Interviewer: The target is the bacterial immunogenic protein MPT70: MDNTLRGTGPFTLFAPIDKAFERLPQETKDTLWANKSKLKQVLSYHVVKGKLTADDLKDGQQIQTLEGHKFTVRRDGGTIYIDKAVLKVSNIPCSNGELHVLEDVIMPPLAK

The starting binder is a nanobody, numbered sequentially: QVQLVQSGGGLVQAGGSLRLSCAASVRLAFLLSVGWYRQAPGKQRELVADIIAGLGTNYADSGKGRFTISRDNAKNTVYLQMNRLKPEDTAVYYCHADSLLEPDGEAWGQGTQVTVSS

Backbone model:
């Protein structure tokens, strides 16, 4: 992440529902609990600089996250996917940008 | 940059209760963690309680069973309810958060004195 992201909004958060964290494999949950740096990495993969509405999310688009890797948008009929996760609720405005709700936790790629 | 503004605190008799508040300048959903530390004179700053995104709440043993951390997402505010206070709970209490919006996203509140008299 570069310095222009500090102190400049807006941001878009793709927030998993609580059940999404519960469905993670137990080994993954244990790793995240033991390692706050890894948890921050995973959660930062859910944050994008800028205000992105559902209409801004184009099929096939790759979007850079605050974690550093990109996720891929897919549109199939009326459903939007962020990587493999369904976008359940979109366009929730907030003071720092935009909030969307995801069905699942998305995980950053391991390889760089 | 996240700002944390604390309120509450003060002087209370042993056995009494206080509620500390910490208002964040962003929605709590943008925080990896938010919670409370304390520092008594001559001691190191120690965790009291926090909420970690995706994982839930943690409590230090010193206040477990007496202290409750909670949040009000609509007000971007985190609370520490402290019951059955003891003189050893006397300290400066600090709100602390780690923001997802910055690589070094740590922020501290200004601190508030809690004094528990015998």

Designer: Every structure and outcome here reflects a computed picture of the interface, not a laboratory measurement.

Interviewer: How does predicted binding shift, if at all, with binder Ala29 to Ser, Ala53 to Pro and Asp104 to Ser?

Designer: Ala29 grazes target Leu13, Ala53 target Leu39 and Leu43, and Asp104 target Arg6. Predicted binding shifts sharply downward. No reliable pose emerges, so neither the contacts nor any single substitution can be blamed. The starting sequence remains the template, the best design so far.

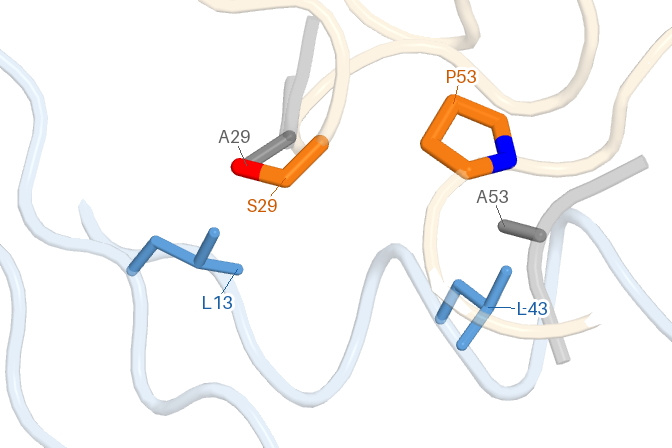
Ala29 to Ser and Ala53 to Pro, overlaid on the earlier pose, with old side chains gray, new ones orange, and target Leu13 and Leu43 blue. Only one of the repeated predictions is pictured each time, with dashes for its possible hydrogen bonds; the text follows the consensus of the predictions, so the two can differ.

Interviewer: Does binder Leu55 to Gly retain, exceed or fall short of the template's predicted binding?

Designer: Leu55 rests against target Trp33 and Leu39. The design is predicted to fall far short. Glycine makes no stable contact, and although packing appears elsewhere, binder Asp98 and Ser99 lose their bonds to target Lys40. Removing the side chain probably lets the interface shift.

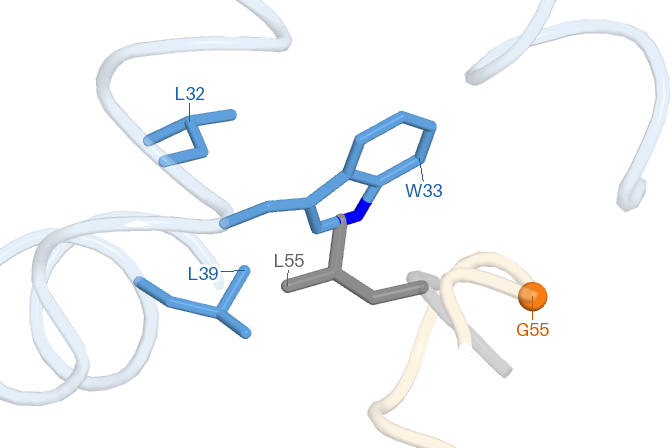
Leu55 to Gly, beside target Trp33 and Leu39.

Interviewer: Do binder Ile52 to Asp, Gly54 to Val and Asp104 to Gln together hurt or help?

Designer: The originals only brush target Leu39, Phe21 and Arg6, respectively. The combination badly hurts predicted binding and leaves the pose uncertain. A charge near hydrophobic Leu39 could be costly, but the effects cannot be separated.

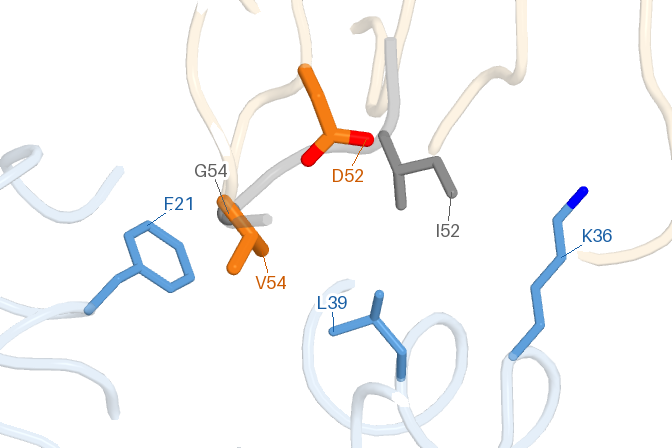
Gly54 to Val and Ile52 to Asp, with target Phe21, Lys36 and Leu39.

Interviewer: Which way, if either, does binder Gly54 to Tyr move things?

Designer: Gly54 scarcely reaches target Phe21. Predicted binding shifts upward, and this becomes the template. Tyrosine lies against target Pro16, Asp18, Phe21 and Leu43 and hydrogen-bonds to the Pro16 backbone. Its ring likely fills unused space while its hydroxyl anchors it. Binder Asp50 also gains a salt bridge to target Lys36.

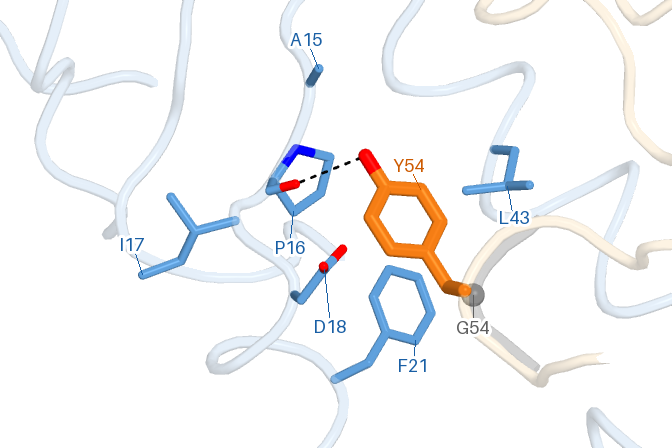
Gly54 to Tyr, among target Pro16, Asp18, Phe21 and Leu43.

Interviewer: How does binder Leu100 to Ala measure up to that template?

Designer: Leu100 sits against target Lys40 and Leu43. Modelled binding falls far short. Alanine only skims those residues, and binder Tyr54 loses its hydrogen bond. A methyl group seems too small to seat this CDR3 loop on the target helix.

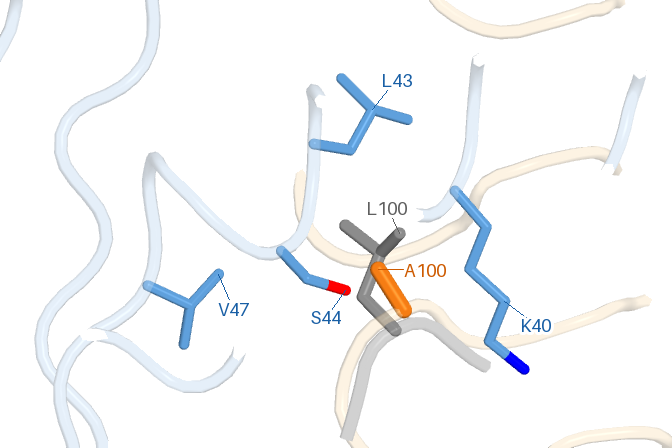
Leu100 to Ala, facing target Lys40, Leu43, Ser44 and Val47.

Interviewer: Does binder Tyr54 to Pro help or hurt?

Designer: Tyr54 spans target Pro16, Asp18, Phe21 and Leu43. Replacing it hurts predicted binding. Proline meets target Phe21, Leu39 and Leu43 but gives up Pro16 and Asp18, suggesting that hydrophobic contact alone cannot replace tyrosine's reach and hydrogen bond.

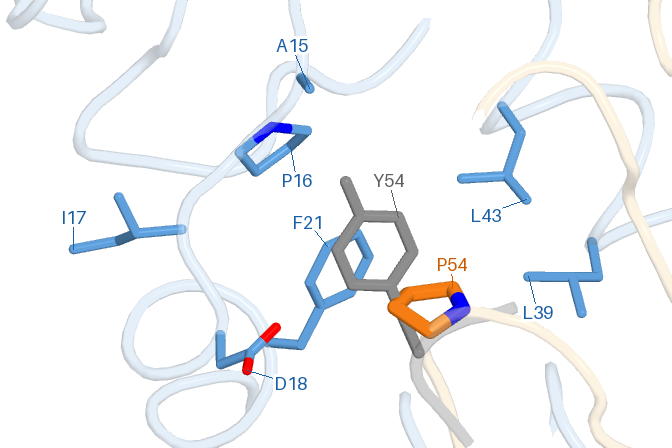
Tyr54 to Pro, with target Pro16, Asp18, Phe21, Leu39 and Leu43.

Interviewer: Is there any shift with binder Val26 to Leu, Arg27 to Ser and Pro103 to Arg?

Designer: Val26 grazes target Asn96, Arg27 leans on target Cys94, and Pro103 touches target Arg6 while its backbone bonds to target Lys40. Predicted binding rises, and all three enter the template. Leu26 brushes target Ser95 and Asn96, Ser27 contacts Cys94 and Ser95, and Arg103 keeps only the backbone bond. These small differences don't clearly explain the gain or single out a substitution.

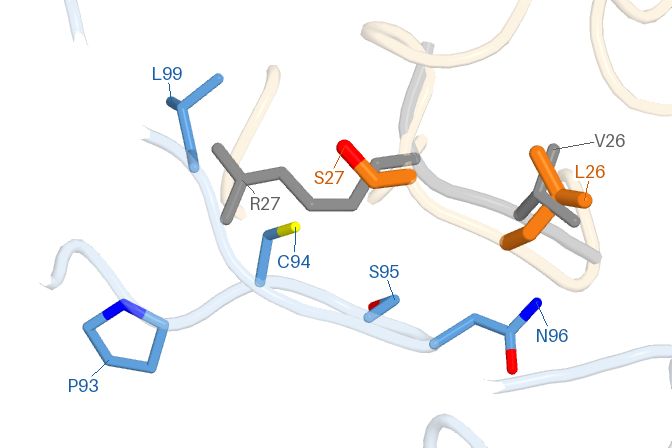
Arg27 to Ser and Val26 to Leu, along target Cys94, Ser95 and Asn96.

Interviewer: Does a design with binder Leu26 to Met, Leu55 to Ile and Ser99 to Thr match, beat or trail the template?

Designer: Leu26 skims target Ser95 and Asn96, Leu55 covers target Trp33 and Leu39, and Ser99's backbone bonds to target Lys40. Predicted binding is about matched, so the template stays. Those contacts all persist, as one might expect of conservative substitutions.

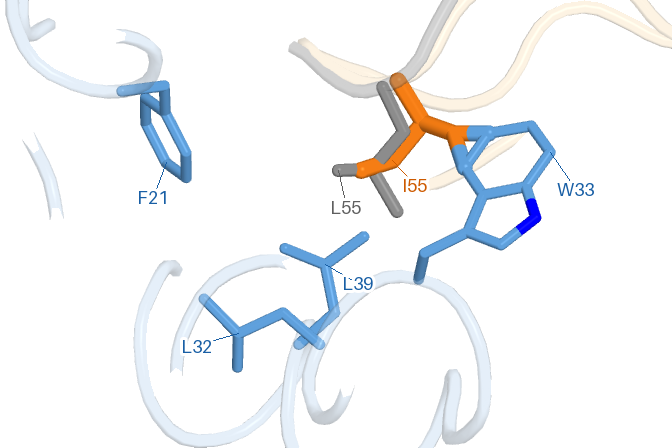
Leu55 to Ile, near target Phe21, Trp33 and Leu39.

Interviewer: Say whether binder Leu101 to Tyr hurts or helps.

Designer: Leu101 presses against target Phe11. The substitution greatly hurts modelled binding. Tyrosine still meets Phe11, but binder Leu100 trades its packing against target Lys40 for a backbone bond to target Ser44. The larger ring may displace the loop.

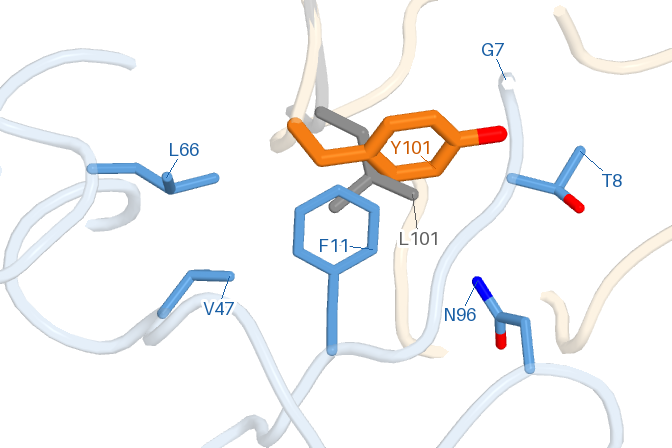
Leu101 to Tyr, with target Phe11, Val47 and Leu66.

Interviewer: How does the prediction shift with binder Leu101 to Ile?

Designer: Leucine's partner is again target Phe11. Predicted binding hardly shifts, and the template keeps leucine. Isoleucine holds Phe11 and adds target Leu66, so a hydrophobic residue of equal size apparently serves as well.

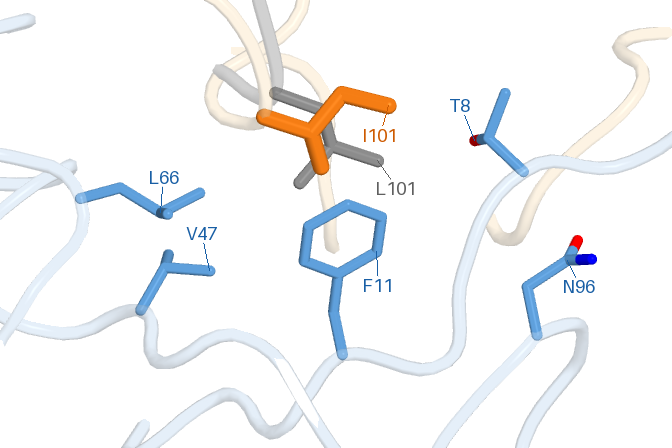
Leu101 to Ile, beside target Phe11, Val47 and Leu66.

Interviewer: Does binder Leu55 to Lys retain, exceed or fall short of the template's modelled binding?

Designer: Leu55 lies on target Trp33 and Leu39. The design is predicted to exceed the template, and replaces it. Lysine gives up Leu39 but stays against Trp33 and hydrogen-bonds to its backbone. Its carbon chain probably preserves the packing that glycine lacks, while its amine adds a bond unavailable to leucine or isoleucine.

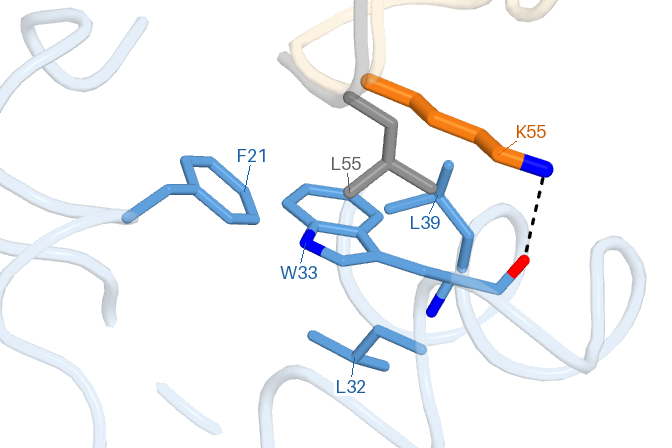
Leu55 to Lys, next to target Trp33 and Leu39.

Interviewer: Do binder Ser27 to Arg, Tyr54 to Val and Leu101 to Ile help or hurt?

Designer: Ser27 contacts target Cys94, Leu101 target Phe11, and Tyr54 a patch that now includes target Trp33. Together they severely hurt predicted binding. Arg27 and Ile101 keep those partners, but Val54 holds only target Phe21 and Trp33, without the hydrogen bond. Losing tyrosine is the likeliest cause, though this design doesn't isolate it.

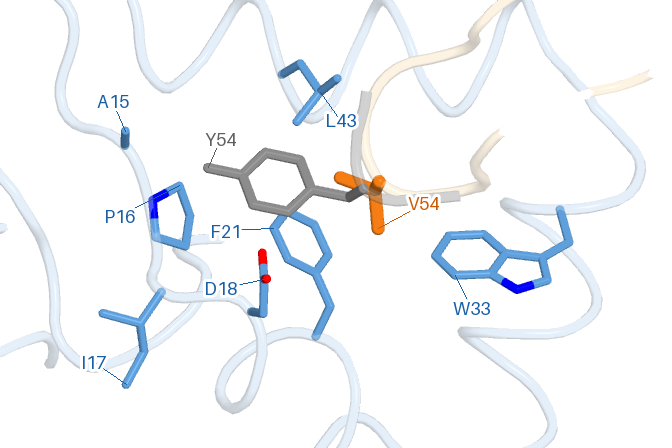
Tyr54 to Val, among target Pro16, Asp18, Phe21, Trp33 and Leu43.

Interviewer: What shift, if any, comes with binder Leu101 to Asp?

Designer: Leu101 offers target Phe11 a nonpolar surface. Computed binding drops steeply. Aspartate lies against target Phe11 and Leu66, while the backbones of binder Glu102 and Arg103 lose their bonds to target Lys40. Taking a charge out of water into this hydrophobic spot is probably costly and may distort the loop.

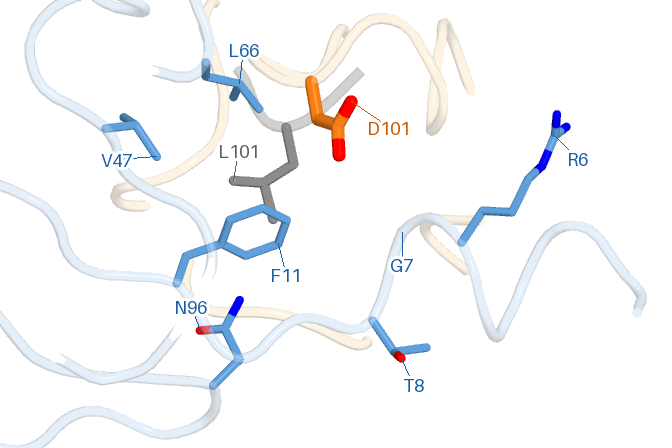
Leu101 to Asp, near target Phe11, Val47 and Leu66.

Interviewer: Where does binder Ser27 to Asp stand against the template?

Designer: Ser27 rests on target Cys94. The design roughly retains predicted binding and isn't carried forward. Aspartate keeps that contact and adds backbone hydrogen bonds with target Ser95 and Asn96, but binder Asn76 loses its bond to Ser95. The gains and loss may cancel.

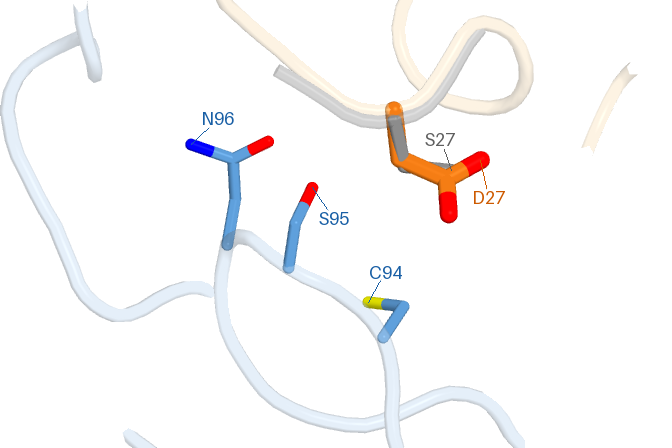
Ser27 to Asp, alongside target Cys94, Ser95 and Asn96.

Interviewer: Does binder Leu26 to Tyr hurt or help?

Designer: Leu26 lies against target Asn96. The prediction says neither, so leucine stays. Tyrosine touches target Ser95 as well, but extra bulk on this polar loop seems to add little.

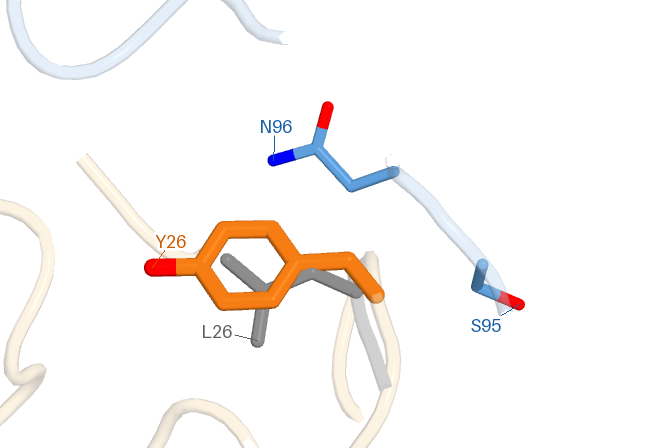
Leu26 to Tyr, by target Ser95 and Asn96.

Interviewer: Can you tell me how binder Leu101 to Ser shifts the prediction, if at all?

Designer: Leu101 sits on target Phe11. Expected binding shifts downward. Serine still reaches Phe11, and neighboring binder residues gain some packing, but a small polar side chain probably covers the aromatic ring less well.

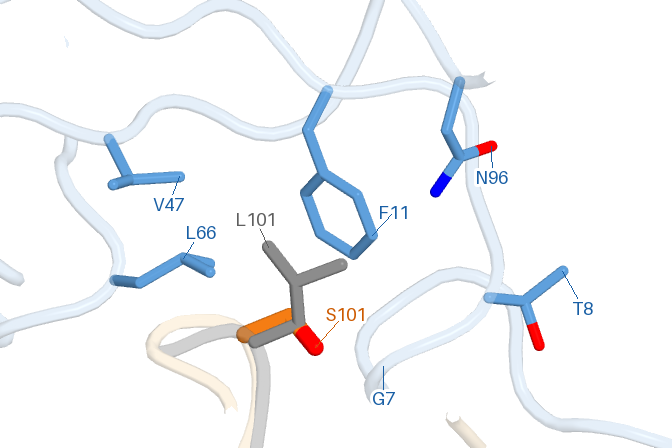
Leu101 to Ser, facing target Phe11, Val47 and Leu66.

Interviewer: Does binder Leu32 to Gln equal, surpass or trail the template?

Designer: This leucine nestles against target Lys36, Leu39 and Lys40. Predicted binding trails by a wide margin. Glutamine keeps Lys40 and bonds to the Lys36 backbone but loses Leu39, and binder Leu100 slips off Lys40. The new bond apparently cannot repay the lost nonpolar packing along the helix.

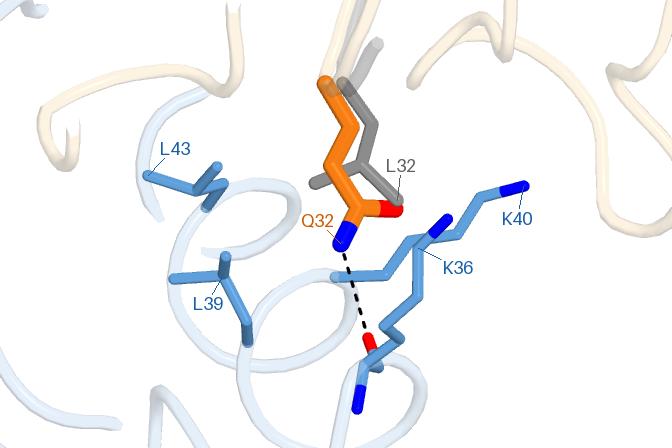
Binder Leu32 to Gln, with target Lys36, Leu39, Lys40 and Leu43.

Interviewer: Is binder Leu100 to Lys a help or a hindrance?

Designer: Leu100 bridges target Lys40 and Leu43. The substitution hurts predicted binding badly. Lysine keeps Leu43 but loses Lys40, perhaps because the two positive charges repel. Together with the alanine result, this suggests the position needs both bulk and nonpolar character.

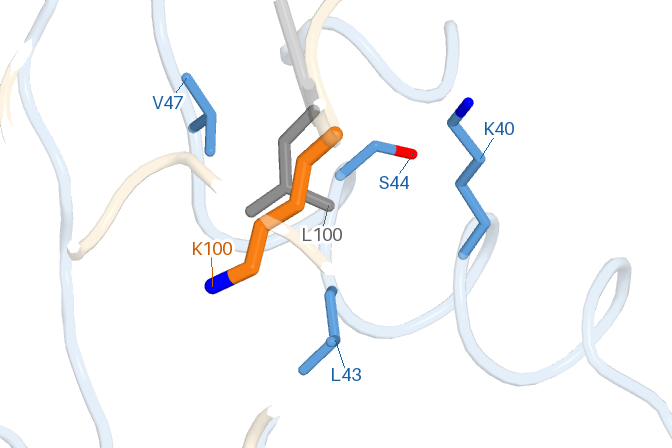
Leu100 to Lys, beside target Lys40, Leu43, Ser44 and Val47.

Interviewer: Which design comes out best overall?

Designer: The template carrying Val26 to Leu, Arg27 to Ser, Gly54 to Tyr, Leu55 to Lys and Pro103 to Arg. It is predicted to bind far better than the start, with a confidently modelled interface: QVQLVQSGGGLVQAGGSLRLSCAASLSLAFLLSVGWYRQAPGKQRELVADIIAYKGTNYADSGKGRFTISRDNAKNTVYLQMNRLKPEDTAVYYCHADSLLERDGEAWGQGTQVTVSS

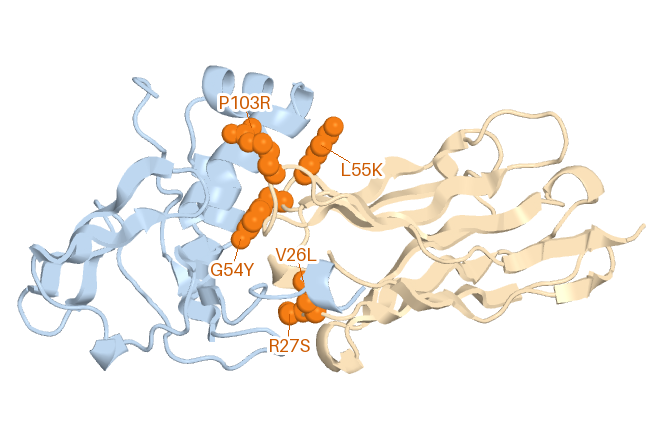
The whole final complex, with the target pale blue, the binder pale orange and side chains that differ from the start as orange spheres.

Interviewer: What does this target want from a binder?

Designer: The predictions favor medium-sized aliphatic side chains at three binder positions: leucine at 32 and 100, against the helix bearing target Leu39, Lys40 and Leu43, and leucine or isoleucine at 101, against target Phe11. Beside them, CDR3 holds target Lys40 through a salt bridge from Asp98 and several backbone hydrogen bonds.

In CDR2 they favor side chains that both pack and bond to the target backbone: tyrosine at 54, reaching target Pro16, and lysine at 55, along target Trp33. Binder positions 26 and 27 appear more tolerant.

They argue against shrinking binder residues 54, 55 or 100, putting lysine at 100, or placing aspartate, serine or bulky tyrosine at 101. They also disfavor gaining a hydrogen bond at the expense of hydrophobic packing, as glutamine does at binder position 32.